# Fitting a helical minibinder to an Oceanospirillaceae cytoplasmic protein

This site on a cytoplasmic protein from Oceanospirillaceae mixes oily and polar chemistry. Isoleucines, prolines and a tyrosine offer surface to bury, while nearby aspartates and an arginine need water or polar partners. A binder has to accommodate both.

Target sequence: MQIDDAPDEGVIAIPYERLDKATLDAIAEDFVTREGTDYGDVEYSLQDKIAQVIEQLRRGEATLLYDPVQQTCHIQLTATLRQFGWQP

Starting binder, 64 residues: PNREIIISLLRFLIRKAGGDKLEEIKELVMEIAKELFGGDDDDEVIEEIKEELEEEIEEVKKEQ

Predicted starting complex, target first:
Amino acid sequence: MQIDDAPDEGVIAIPYERLDKATLDAIAEDFVTREGTDYGDVEYSLQDKIAQVIEQLRRGEATLLYDPVQQTCHIQLTATLRQFGWQP
Amino acid sequence: PNREIIISLLRFLIRKAGGDKLEEIKELVMEIAKELFGGDDDDEVIEEIKEELEEEIEEVKKEQ
């Protein structure tokens, strides 16, 4: 079962649509590799995982957040953020 | 959010985008800062943030 990490105070929502594609791809790649979800390496390439994350952002299913304490980005399901009362 | 958070966001985006996008990143970070700090009369805070972003960009250029 995943550890429930409610968003910390001070995180900033980044409007992903304002980033150029290369920058957004780099952020998504860093997130995918940092989270260590490689159990699907038989079925999905790194580029496929990146594309899936970006599509979730485009569909409004996920939100891009910057965490200044860790100095990195997280991509969180938008419904999970609302469940914890986070507001952009 | 405080001004240090905005500076750290600038550094992060510069690292991800590379040094040839500094002005685009500065403009985006300023827009985020205006949404976070901008009220009717917060021009002085926004100007201070702008000066800090410009100083940080100069430091990044020295490291390149």

All structures and binding changes here are computed by a model, not measured. Each mutant is made from the best design so far, the incumbent, and compared with it. Residues belong to the binder unless assigned to the target.

## Ile6Lys and Phe12Leu

In helix 1, Ile6 grazes target Ile12, and Phe12 rests against target Ile27, Tyr66, Thr72 and Cys73. Honestly, this mutant looks like a large step backward in predicted binding. The model cannot place it reliably, so contacts cannot tell us which change is responsible.

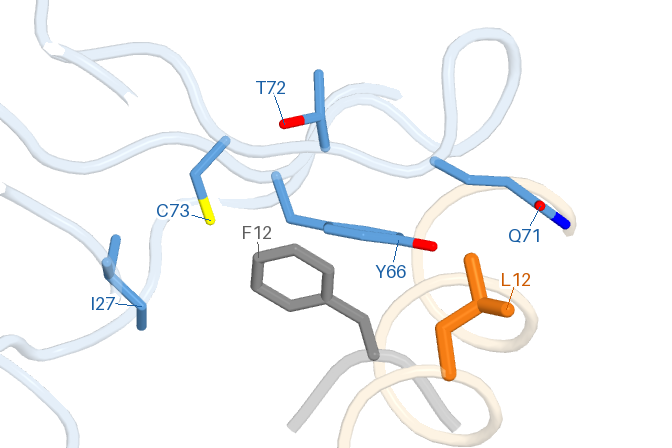
Phe12Leu laid onto the earlier pose, with the old side chain gray, the new one orange, and target residues including Ile27 and Tyr66 blue. Only one of the repeated predictions is pictured each time, with dashes for its possible hydrogen bonds; a bond that most other predictions lack is treated as absent in the text.

## Leu9Arg and Phe12Met

Leu9 lies against target Ile14 and Tyr66, sharing that tyrosine with Phe12 one turn along. Mutant versus incumbent in predicted binding: a large advantage to the incumbent. No dependable pose emerges. Burying arginine's charge in an oily patch is plausibly costly, though methionine may contribute.

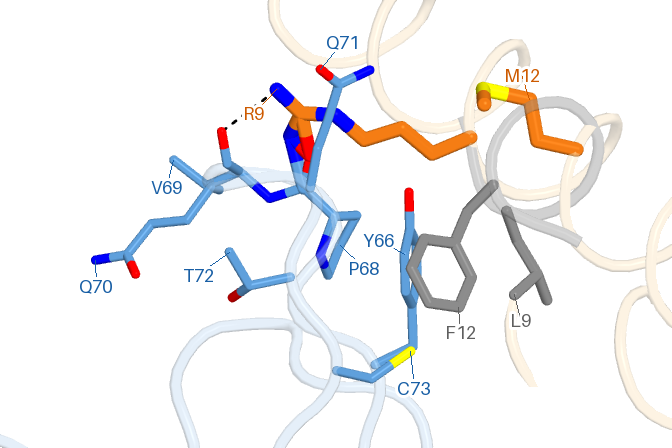
Leu9Arg and Phe12Met near target Tyr66, Pro68 and Cys73.

## Ser8Ala and Arg15His

On helix 1, Ser8 hydrogen-bonds to target Tyr66, while Arg15 brushes target Gln71. The prediction flags this pair as possibly neutral for affinity. Ala8 loses the hydrogen bonding and His15 finds no steady partner. Those bonds may be worth little more than the bonds to water they replace.

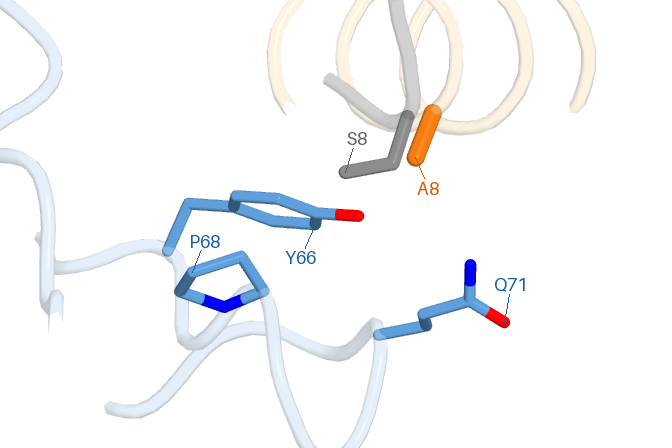
Ser8Ala beside target Tyr66, Pro68 and Gln71.

## Leu9Val and Ile32Thr

Leu9 contacts target Ile14 and Tyr66, and Ile32, in helix 2, covers target Pro15. Introduced together, these changes severely compromise predicted affinity. The binder's placement becomes uncertain. Shortening one hydrophobic side chain and making another polar probably undermines packing, but their effects cannot be separated.

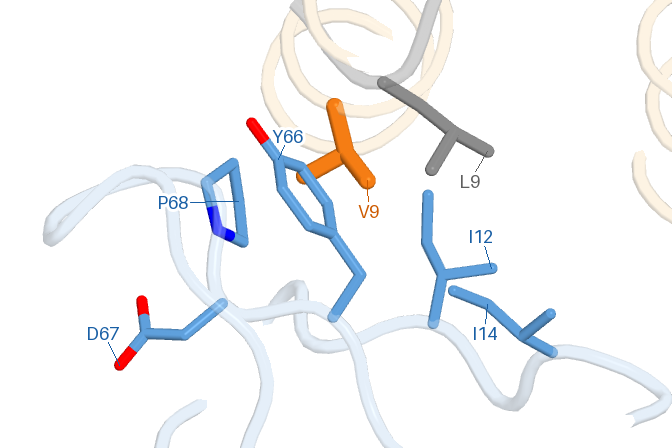
Leu9Val laid onto the earlier pose, near target Ile12, Ile14 and Tyr66.

## Ile5Pro and Lys50Glu

Ile5, early in helix 1, touches target Ile12 and Pro68; Lys50, in helix 3, has no lasting target contact. The resulting binder is predicted to grip more firmly and becomes the incumbent.

Pro5 keeps only target Pro68, and Glu50 remains unengaged, so contacts do not explain the gain. Proline often suits a helix's first turn, where its restricted backbone might help preorganize the binder.

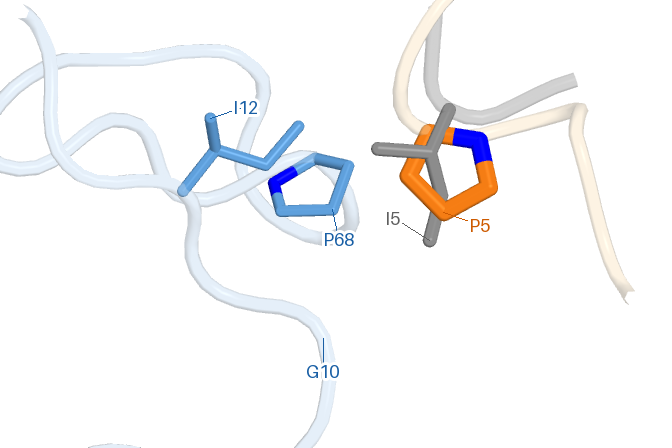
Ile5Pro near target Gly10, Ile12 and Pro68.

## Phe12Thr, Arg15Lys and Gly19Pro

Phe12 still spans target Ile27, Tyr66, Thr72 and Cys73, while Arg15 and loop residue Gly19 make no steady contact. Frankly, the prediction looks like a wash. Thr12 touches only target Tyr66 but also hydrogen-bonds to it, perhaps offsetting the lost ring.

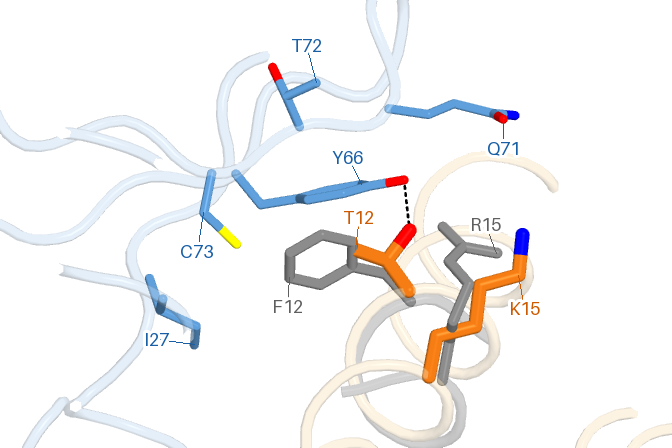
Phe12Thr and Arg15Lys near target Ile27, Tyr66 and Gln71.

## Ile6Tyr and Phe12Thr

Ile6 skims target Ile12, and Phe12 covers the patch around target Tyr66. Against the incumbent, modelled binding is a tie. Tyr6 settles onto target Ile12 and Thr12 again forms its hydrogen bond, so the gains may simply balance the packing given up.

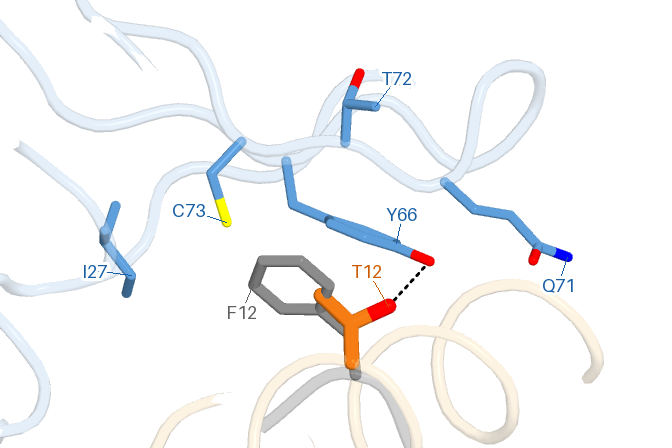
Phe12Thr beside target Ile27, Tyr66 and Cys73.

## Phe12Thr and Asp41Gly

The ring against target Tyr66 is replaced again, along with Asp41, a loop residue outside the interface. The model flags possibly unchanged affinity. Thr12 bonds as before, and Gly41 contacts nothing on the target. A repulsion between Glu24 and target Asp20 disappears without evident benefit.

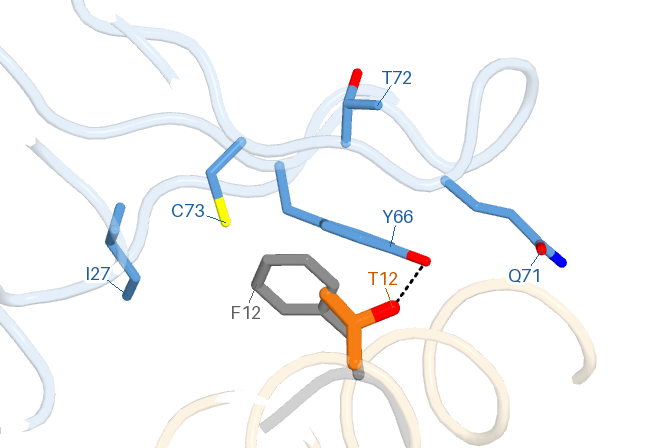
Phe12Thr with target Tyr66, Thr72 and Cys73.

## Lys16Phe and Gly39Ser

Lys16, in helix 1, leans on target Ile27 and forms a salt bridge with target Asp30; loop residue Gly39 has no target partner. With these changes introduced, predicted affinity is conserved. Phe16 lies across target Ala26, Ile27 and Asp30, apparently trading the ion pair for packing of similar value.

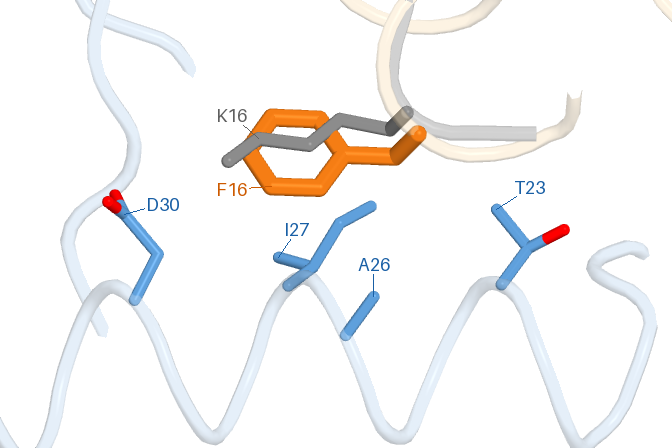
Lys16Phe facing target Ala26, Ile27 and Asp30.

## Ile6Ala and Leu28Glu

Ile6 lightly touches target Ile12, and Leu28, in helix 2, rests on target Arg18. This pair yields a binder expected to grip far less firmly.

Ala6 still grazes its partner. Glu28 hydrogen-bonds to the backbone of target Asp20 but sits near its negative charge. Other contacts shift: Glu35 pairs with target Arg18, while Ala17 and Leu36 lose their packing. Charge repulsion is a plausible cause, though not an isolated one.

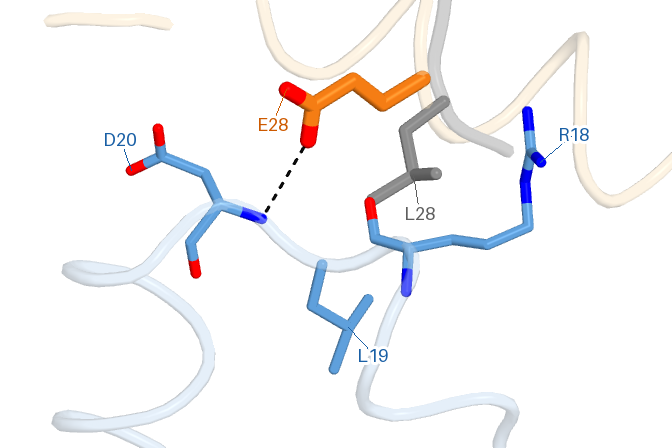
Leu28Glu near target Arg18, Leu19 and Asp20, with the old binder laid onto the new pose.

## Lys16Phe and Gly19Pro

Lys16 engages target Ile27 and Asp30, whereas Gly19 has no steady partner. In truth, this mutant looks no better or worse in predicted binding. Phe16 again covers target Ala26, Ile27 and Asp30, and Pro19 adds no contact, suggesting the same even exchange.

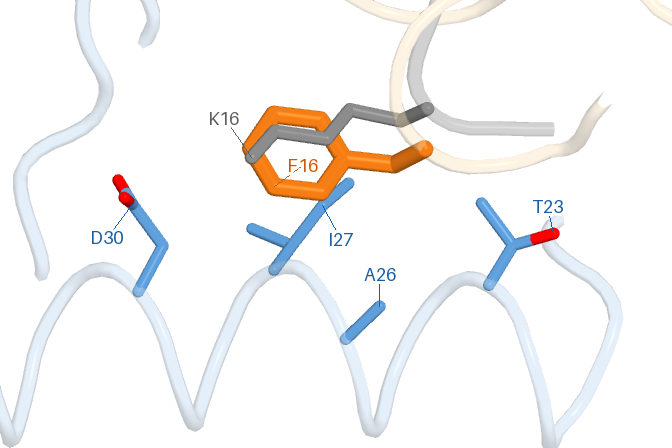
Lys16Phe near target Thr23, Ala26, Ile27 and Asp30.

## Phe12Val and Lys21Ala

Phe12 occupies the patch around target Tyr66, and loop residue Lys21 forms a salt bridge with target Asp20. Mutant versus incumbent: a predicted draw. Val12 meets target Tyr66 and Gln71, while Ala21 only brushes target Asp20 and Thr23. Neither the ring nor this salt bridge seems indispensable.

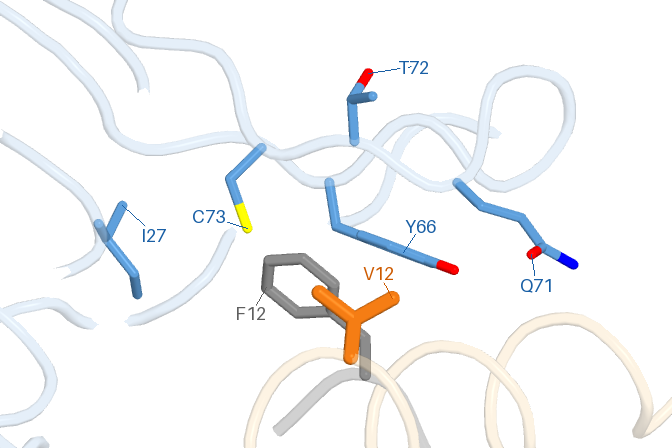
Phe12Val beside target Tyr66 and Gln71.

## Phe12Thr and Lys16Phe

Phe12 and Lys16, a helical turn apart, both touch target Ile27, and Lys16 also pairs with target Asp30. Introduced together, the changes improve predicted affinity, making this the new incumbent.

Thr12 hydrogen-bonds to target Tyr66, while Phe16 covers target Ala26, Ile27 and Asp30. Earlier mutants carrying just one of these changes only tied. The two may be complementary, with the new ring covering the isoleucine that threonine leaves behind.

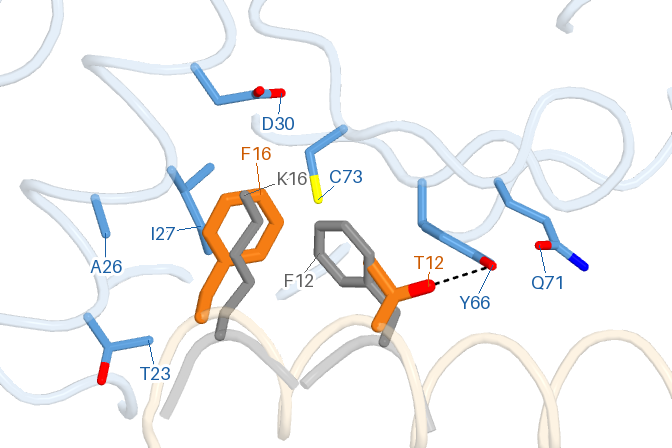
Phe12Thr and Lys16Phe with target Ala26, Ile27, Asp30 and Tyr66.

## Ile6Tyr, Leu36Asp and Asp42Asn

Ile6 grazes target Ile12, Leu36 presses on it from helix 2, and loop residue Asp42 has no target partner. This trio yields a binder predicted to hold more firmly, and all three changes carry forward.

Tyr6 now covers target Ile12, which Asp36 scarcely reaches. Tyrosine may take over the leucine's job, but it also appeared in a tie, so it cannot claim the credit alone.

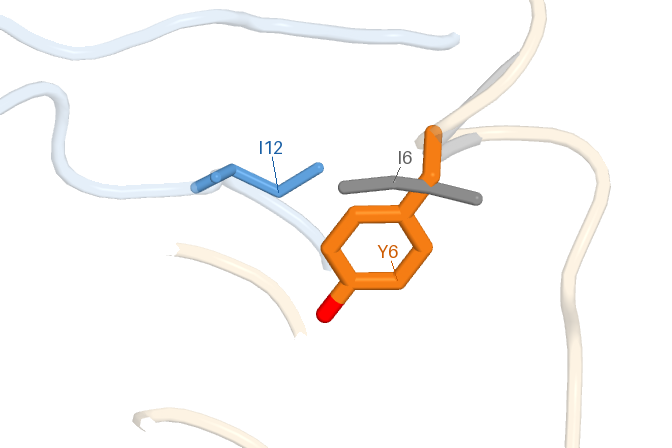
Ile6Tyr beside target Ile12.

## Thr12Phe, Asp36Arg and Gly39Ser

Thr12 hydrogen-bonds to target Tyr66, Asp36 skims target Ile12, and Gly39 is unengaged. Honestly, this mutant looks like a step backward in modelled binding. Phe12 regains its broad packing without threonine's hydrogen bond, and neither Arg36 nor Ser39 holds the target. The lost bond or the charge reversal could be responsible.

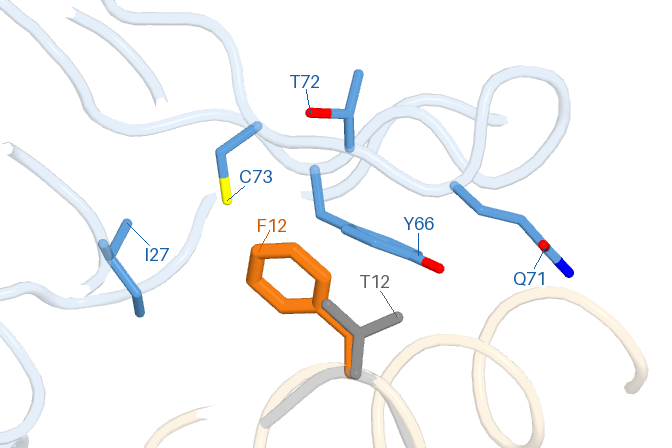
Thr12Phe near target Ile27, Tyr66, Thr72 and Cys73.

## Pro5Tyr and Ala17Arg

Toward opposite ends of helix 1, Pro5 meets target Pro68 and Ala17 meets target Thr23. The prediction flags a possible affinity loss. Both contacts survive, Tyr5 adds target Gly10, and Arg17 forms a salt bridge with target Asp20. These gains do not explain the result; losing proline's rigidity or dehydrating arginine might outweigh them.

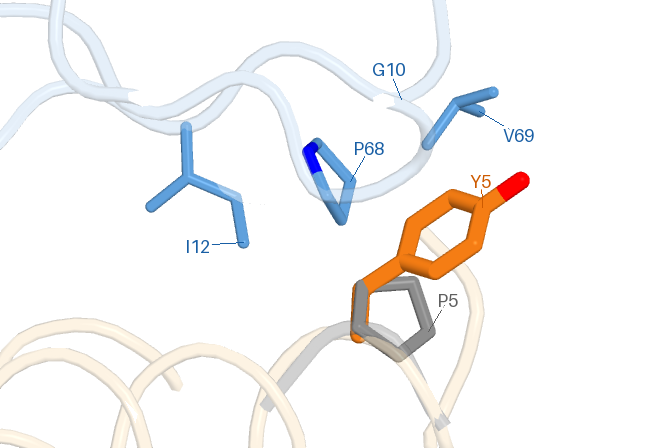
Pro5Tyr near target Gly10, Ile12 and Pro68.

## Ser8Leu, Leu13Val and Leu28Tyr

Ser8 hydrogen-bonds to target Tyr66 and touches target Gln71. Leu13 brushes target Ile14, Leu19 and Ile27, while Leu28 sits on target Pro15 and Arg18. Introduced together, these changes greatly compromise predicted affinity.

Leu8 retains the backbone hydrogen bond, loses the side-chain one and meets target Pro68. Val13 merely grazes target Thr23, and Tyr28 exchanges target Pro15 for target Leu19. A poorer fit is likely, but no single change can be blamed.

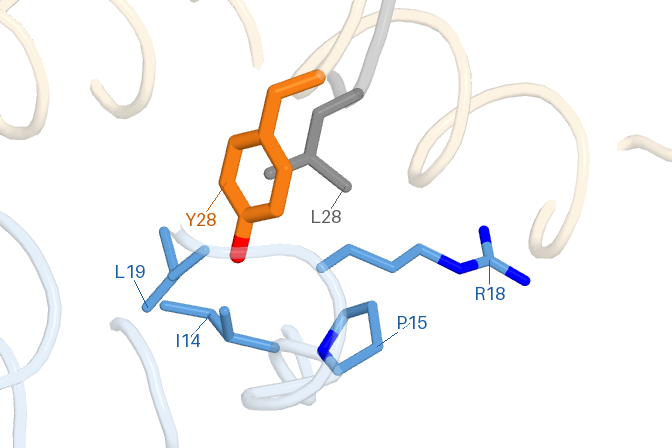
Leu28Tyr among target Ile14, Pro15, Arg18 and Leu19.

## What this target wants

The best design carries Ile5Pro, Ile6Tyr, Phe12Thr, Lys16Phe, Leu36Asp, Asp42Asn and Lys50Glu. It is predicted to bind far better than the start, with a confidently modelled interface.

Final sequence: PNREPYISLLRTLIRFAGGDKLEEIKELVMEIAKEDFGGDDNDEVIEEIEEELEEEIEEVKKEQ

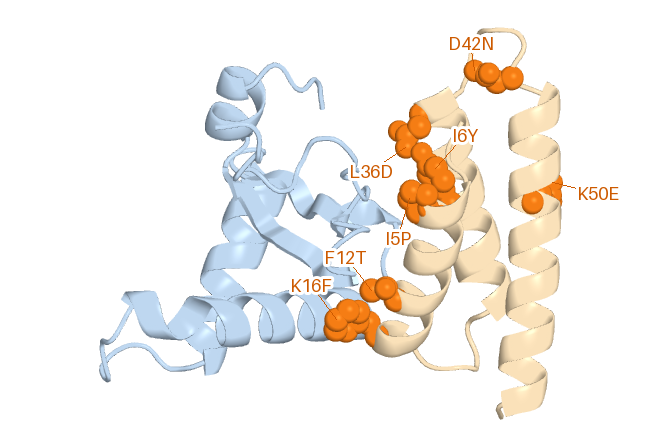
The final complex, with the target pale blue, the binder pale orange, and side chains that differ from the start as orange spheres.

The predictions favor a largely hydrophobic face on helix 1: Pro5 against target Pro68, Tyr6 on target Ile12, Leu9 on target Ile14 and Tyr66, and a small Ala17 at target Thr23. They also favor pairing a compact hydrogen-bonding Thr12 at target Tyr66 with an aromatic Phe16 over target Ile27. Ser8 bonds to the same tyrosine, although alanine appears tolerable there.

On helix 2, they favor aliphatic Leu28 and Ile32 around target Pro15. Glu31 pairs with target Arg18 but is never varied, while the salt bridge from Lys21 appears dispensable.

Since every mutant combines changes, the cautions are provisional. The predictions argue against charging or shortening position 9, making position 32 polar, placing an acid or a bulky ring at position 28, and enlarging positions 5 and 17 merely to collect more contacts.